The starting design is a nanobody that sits against a helical face of a PerC family transcriptional regulator from Kluyvera, touching it with all three CDR loops. The structures here, and every gain or loss in binding, are computed predictions that no measurement has confirmed.

Target: MSAEINALIVLAQLNETKGFYRRALRLWREISTHFDADKAQCRLASEKIDNCSLHLRIKSPHDAPAGNDKKQHVERDKLKIQQLLKQGYSIKEVQHMTGRSSAFIYKYNPRSKPIH

Starting nanobody: QVQLQESGGGLVQAGGSLRLSCAVSGSGFIILVTGWYRQAPGKQREFVASIDLNGTPTYRDSVKGRFTISRDNAKNTVYLQMNSLKPEDTAVYYCNAILVNRRGDYTIYSYWGQGTQVTVSS

Folding the sequences together gives this model.
Amino acid sequence: MSAEINALIVLAQLNETKGFYRRALRLWREISTHFDADKAQCRLASEKIDNCSLHLRIKSPHDAPAGNDKKQHVERDKLKIQQLLKQGYSIKEVQHMTGRSSAFIYKYNPRSKPIH
Amino acid sequence: QVQLQESGGGLVQAGGSLRLSCAVSGSGFIILVTGWYRQAPGKQREFVASIDLNGTPTYRDSVKGRFTISRDNAKNTVYLQMNSLKPEDTAVYYCNAILVNRRGDYTIYSYWGQGTQVTVSS
Repeated sequence: MSAEINALIVLAQLNETKGFYRRALRLWREISTHFDADKAQCRLASEKIDNCSLHLRIKSPHDAPAGNDKKQHVERDKLKIQQLLKQGYSIKEVQHMTGRSSAFIYKYNPRSKPIH
Repeated sequence: QVQLQESGGGLVQAGGSLRLSCAVSGSGFIILVTGWYRQAPGKQREFVASIDLNGTPTYRDSVKGRFTISRDNAKNTVYLQMNSLKPEDTAVYYCNAILVNRRGDYTIYSYWGQGTQVTVSS
């Protein structure tokens, strides 16, 4: 078991306790895609991403405008989406893990269907 | 700046007890996880026990029931109480601390002590 993953989990929980849901969300997303994370840790992270996202929508809908922030990271997120879909995650799970809309996921992954 | 100092190692007869201490010096950080690892000659370093910020301990199966990890937050010190020691517990024991700056939220840092020898004779 990776001490780094455990430390990230504890740090994410600490930020949730302090009400810093944007910071916690970023940490949970890092955990969900971390090389050393096991399936249980990925499932926990997915649940926490949901919880943090709900808090962000209720608390401050204007603090996370989808259009501008997502344009800054389009290439990174495209590659991540392709990786997750190749690993067998559903569109809903990928939307959860990346914070991108289903429209964005479909737009940048029309060719995610297995070619090989 | 951040330093870890182990103490409490030594020579003990099988069935005996030792208490290791790991003091973390410095300021401006939050300790997320502190743990103990050990390495015998010719072997890979292996996890022994850890305790997180919430006080939740984790143990290697072979030491459960014999070793107890605890923390004194006021002193930034973690203890490993080792009871019912066996010759196979002989190793250099290393303290590891994973921490974050109080004003930083994402970057974690890992620090190691120099190690303390534990020798259990039959």

Numbering runs sequentially along each chain, not by an antibody scheme. In CDR1, L32 rests on the target's A7 and L11, and V33 on its N6 and A7. In CDR2, D52 and L53 meet target V10. CDR3 sets I98 against the target's A3 and A7, V100 against L11, I108 against L8, and Y106 against R23 and R26. Every change below is in the nanobody.

The first mutant, V33L, scores far below the starting design. Valine fits against target N6 and A7, whereas with leucine the nanobody has no reliable placement. The longer side chain may not fit so close to the helix.

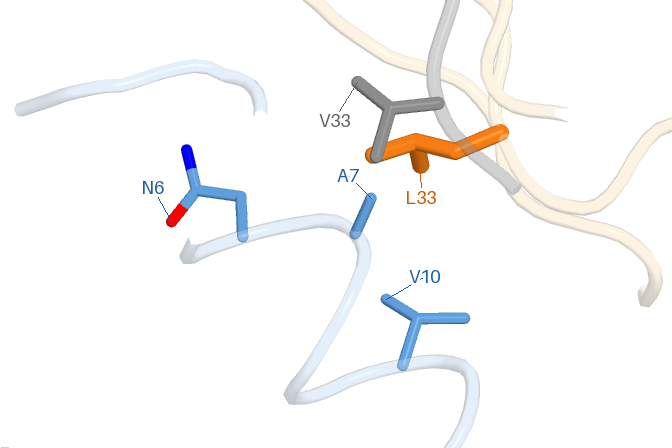
V33L beside target N6, A7 and V10, with the old side chain gray, the new one orange and target residues blue. The close-ups each come from a single predicted structure, whose polar contacts are dashed; the text counts only contacts that most of the models share.

R102E scores about level with the start, which stays the running best. Neither side chain keeps contact with the target, which may be why reversing the charge matters little, though binder I30 now touches target L14.

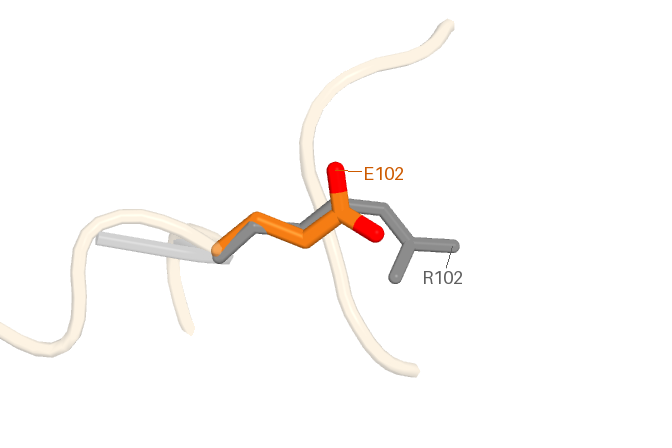
R102E, with no target residue close enough to draw.

Combining V33T, D105S and Y106R makes the modelled interaction much weaker, with no dependable pose. Threonine adds polarity at target A7, serine replaces a marginal contact, and arginine brings positive charge toward target R23 and R26. Repulsion is plausible, but the three effects cannot be separated.

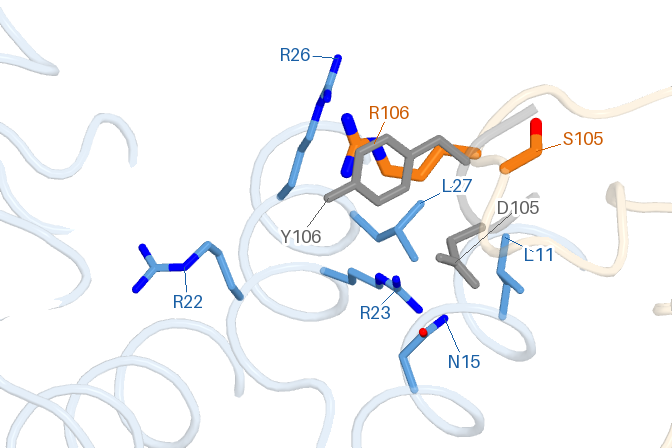
Y106R and D105S laid onto the earlier pose, near target N15, R23 and R26.

With L32E, the design falls far below the running best. Leucine covers target A7 and L11, while the glutamate mutant finds no convincing position. Burying a charge against those nonpolar side chains is probably costly.

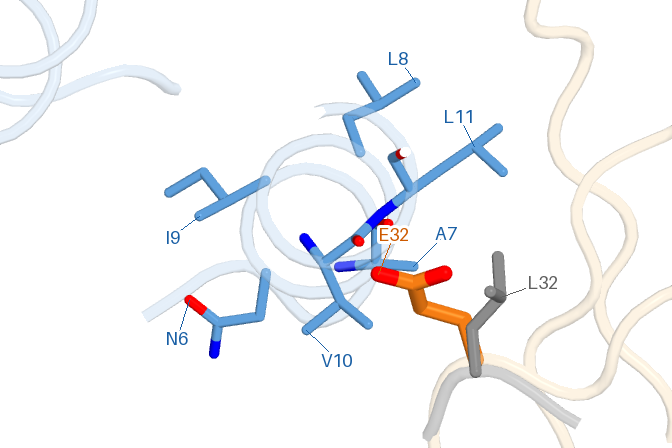
L32E laid onto the earlier pose, near target A7, V10 and L11.

N54D, Y106T and I108L together also score far below the start. They alter a glancing contact with target Q13, the ring against R23 and R26, and the packing on L8. No trustworthy pose remains to show which matters most.

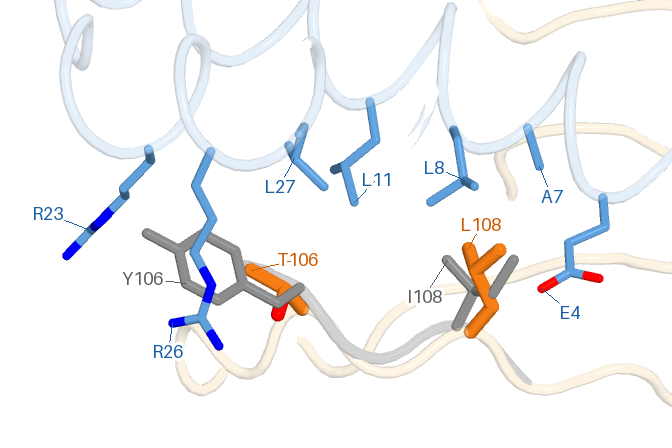
Y106T and I108L laid onto the earlier pose, near target L8, R23 and R26.

T107R strengthens the modelled interaction and becomes the running best. Neither threonine nor arginine at this CDR3 position holds a steady contact with the target, so the contacts do not explain the gain.

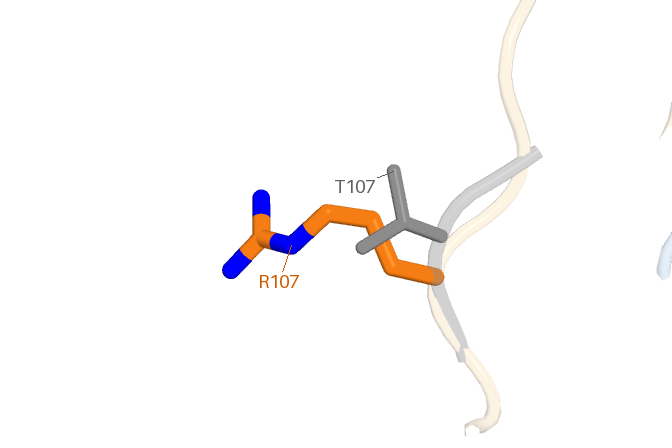
T107R, with no target residue within drawing range.

L99A, made on top of T107R, scores below it. This CDR3 position has no lasting target contact either way, but new ones appear elsewhere: binder Y37 hydrogen-bonds to the backbone of target A3, and binder F47 and T58 touch target M1. Leucine may support the loop, and losing it may shift how the nanobody sits.

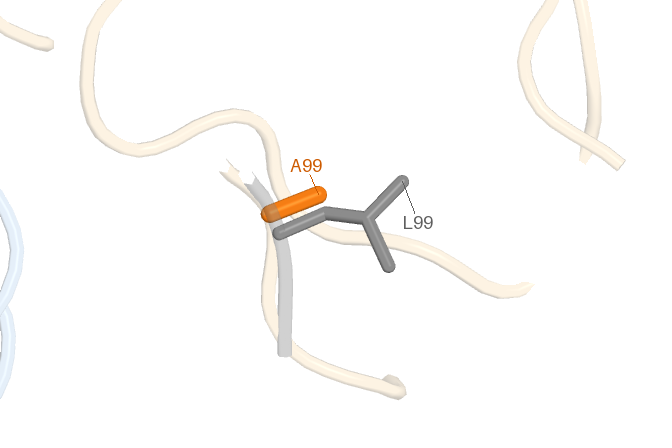
L99A, with no target residue near enough to show.

The modelled interaction gets weaker with L53F. Leucine lies against target V10, and phenylalanine keeps that contact while also reaching L14. The ring touches more of the target, but perhaps fits its shape less well.

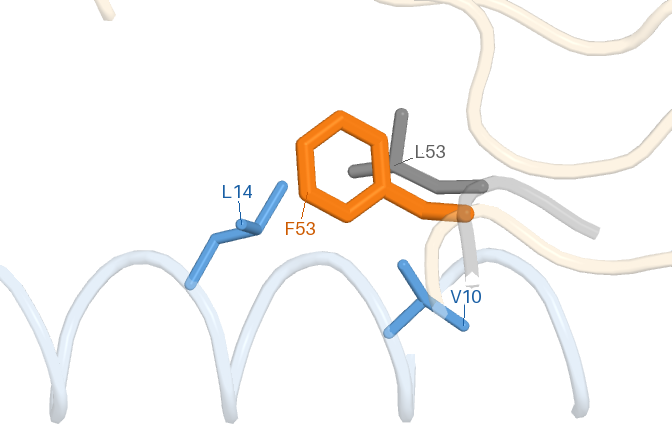
L53F beside target V10 and L14.

L53S also scores below the running best. Small, polar serine only grazes target V10, probably giving up useful hydrophobic packing. Taken with phenylalanine, this suggests that the site prefers a medium-sized aliphatic side chain.

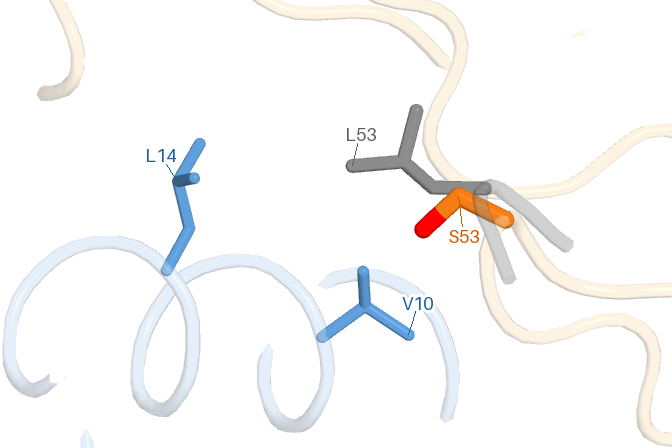
L53S beside target V10 and L14.

L32V weakens the modelled interaction sharply. Leucine's seat on target A7 and L11 gives way to an uncertain pose. Valine is nonpolar too, so this position seems to need leucine's reach and shape as well as its greasiness.

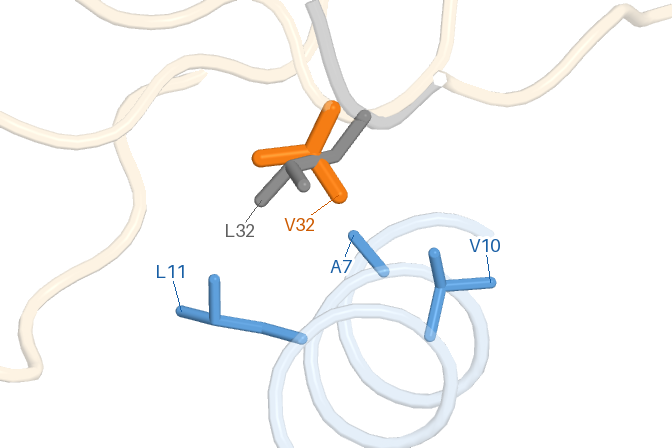
L32V beside target A7, V10 and L11.

N54D alone scores far below the running best. This CDR2 asparagine only brushes target V10 and Q13, yet with aspartate the complex cannot be placed reliably. Such light contacts hardly explain the loss, though a second negative charge near binder D52 may be unfavorable.

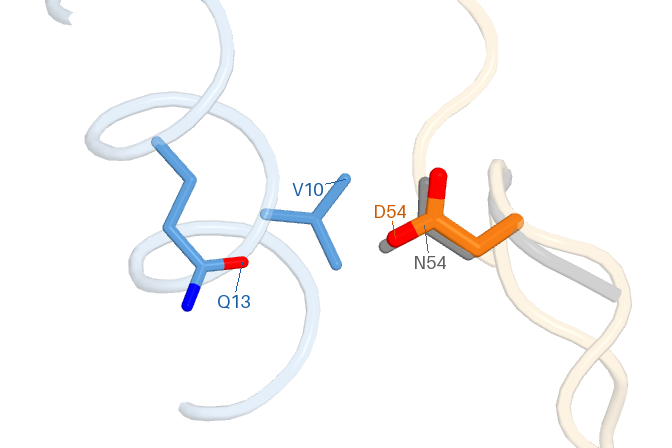
N54D laid onto the earlier pose, near target V10 and Q13.

R103S, G104L and Y106E leave the modelled interaction about unchanged and are not kept. Positions 103 and 104 had no steady contacts; now serine grazes target R23 and leucine lies on target L14 and K18. At 106, a salt bridge to target R26 replaces a hydrogen bond, and packing on R26 and L27 persists. Extra contacts evidently need not add up to a gain.

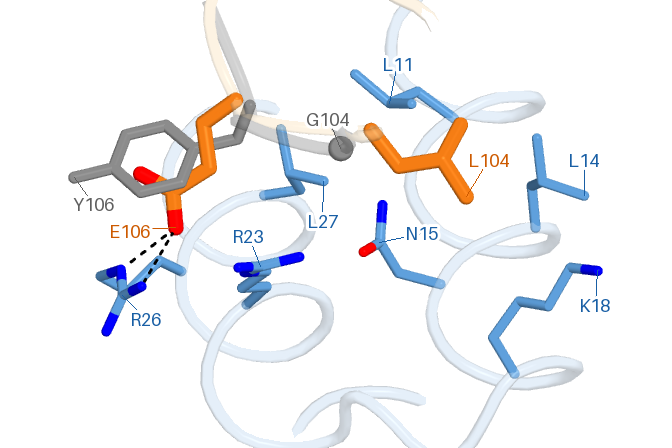
Y106E and G104L near target L14, K18, R26 and L27.

D52Y drops the design far below the running best. Aspartate sits against target V10, while tyrosine leaves no credible pose. A ring might seem a natural partner for valine, but there is probably too little room.

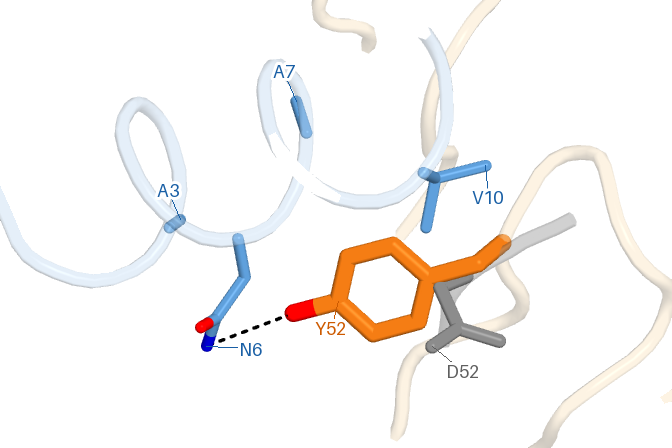
D52Y beside target A3, N6, A7 and V10.

G104L, D105L and Y106E together score above the running best and are carried forward with T107R. The backbone at 104 gains a hydrogen bond to target R23. Where D105 only skimmed target L11, L105 lies on L14 and K18 and makes a backbone hydrogen bond to N15. E106 trades tyrosine's contacts with target R26 and L27 for a salt bridge to R23. The earlier mutant with G104L and Y106E only held level, which points toward D105L, but it also carried R103S, so the credit is uncertain.

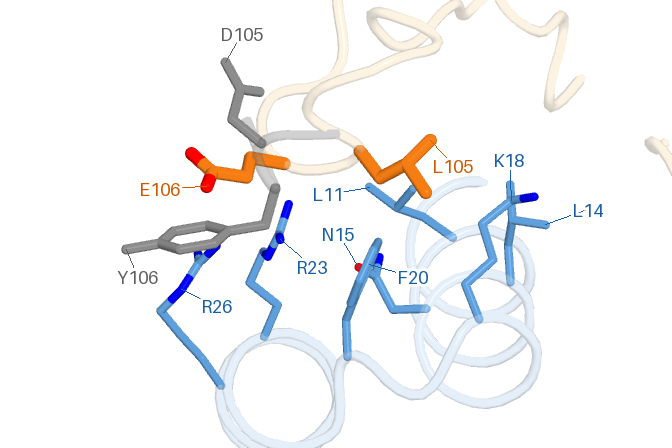
D105L and Y106E near target L14, N15, K18 and R23.

Adding P57L makes the modelled interaction stronger, and this mutant becomes the running best. Neither residue keeps contact with the target, but nearby binder N54 now hydrogen-bonds to target Q13. Replacing the rigid proline may let CDR2 settle into a better position.

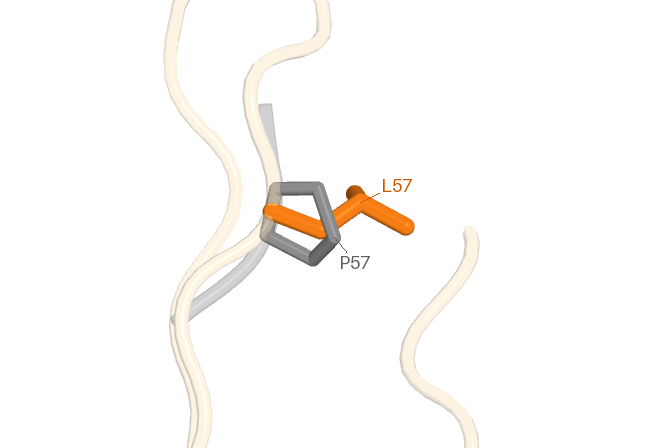
P57L, with no target residue close enough to draw.

L32I, V33Y and L104W score far below the new running best. I32 keeps target A7 but loses L11, and Y33 touches target A3 in place of N6 and A7. W104 retains the backbone bond to target R23. The disturbed CDR1 packing is the likelier cause, although no change is tested alone.

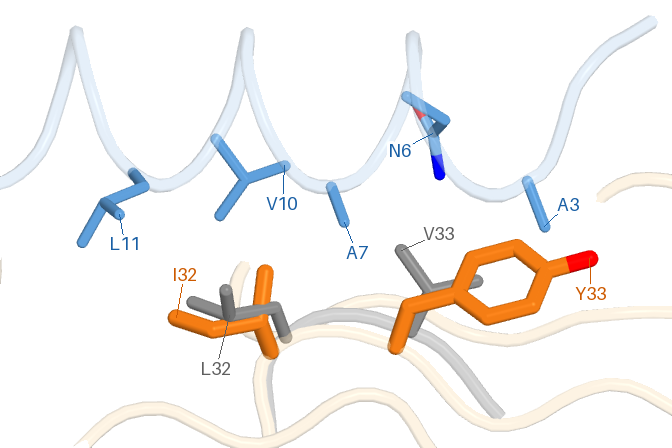
L32I and V33Y beside target A3, N6, A7 and L11.

N54D, tried on the current background, weakens the modelled interaction. Asparagine's hydrogen bond to target Q13 disappears, and aspartate makes no steady contact. Since this change also hurt before that bond formed, the added charge is probably part of the problem.

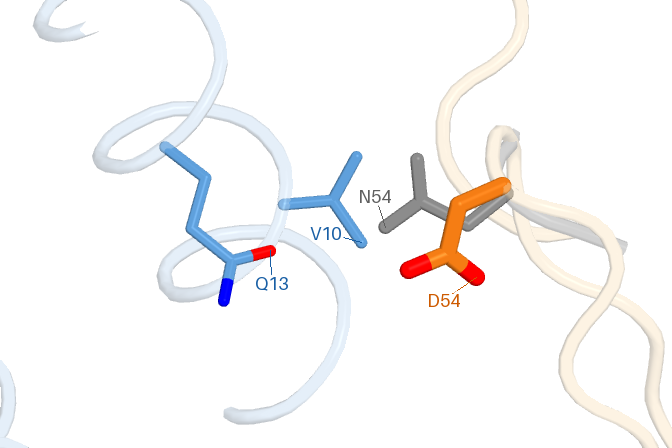
N54D beside target V10 and Q13.

L104N scores about the same as the running best, so leucine stays. The backbone hydrogen bond to target R23 is lost with no lasting contact in its place, suggesting that it contributes little.

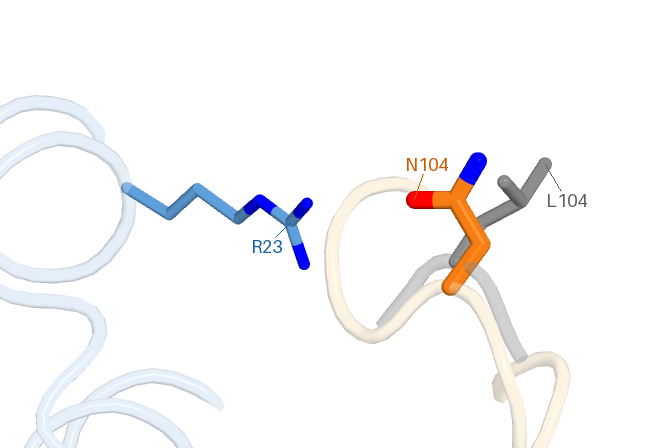
L104N beside target R23.

The best design overall carries P57L, G104L, D105L, Y106E and T107R. It scores far above the start, and its interface is predicted with confidence.

Final nanobody: QVQLQESGGGLVQAGGSLRLSCAVSGSGFIILVTGWYRQAPGKQREFVASIDLNGTLTYRDSVKGRFTISRDNAKNTVYLQMNSLKPEDTAVYYCNAILVNRRLLERIYSYWGQGTQVTVSS

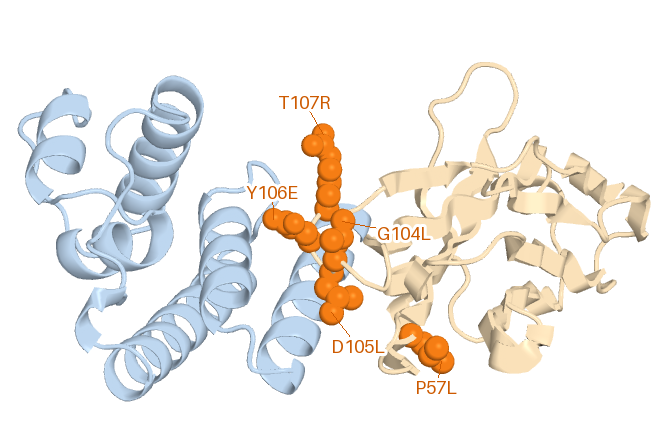
The final complex, with the target pale blue, the nanobody pale orange and side chains that differ from the start as orange spheres.

Against this target, the predictions favor a closely fitted, mostly nonpolar surface over the helix running from A3 to L11. On the binder, that means leucine at 32, a small valine at 33, a compact aspartate at 52 and leucine at 53. I98, V100 and I108 complete the patch, though none was changed alone. At its edge, a neutral asparagine at 54 is preferred opposite target Q13.

Farther along, the favored CDR3 pairs a hydrophobic residue with an acidic one. In the final model, L105 lies on target K18 and F20, with a backbone bond to N15, while E106 rests on target R23 and forms its salt bridge with R26. Binder positions 102 and 104 look tolerant, and L57 and R107 help without steady target contact. The predictions argue against added bulk at 33, 52 or 53, shorter side chains at 32, 53 or 99, and negative charge at 32 or 54.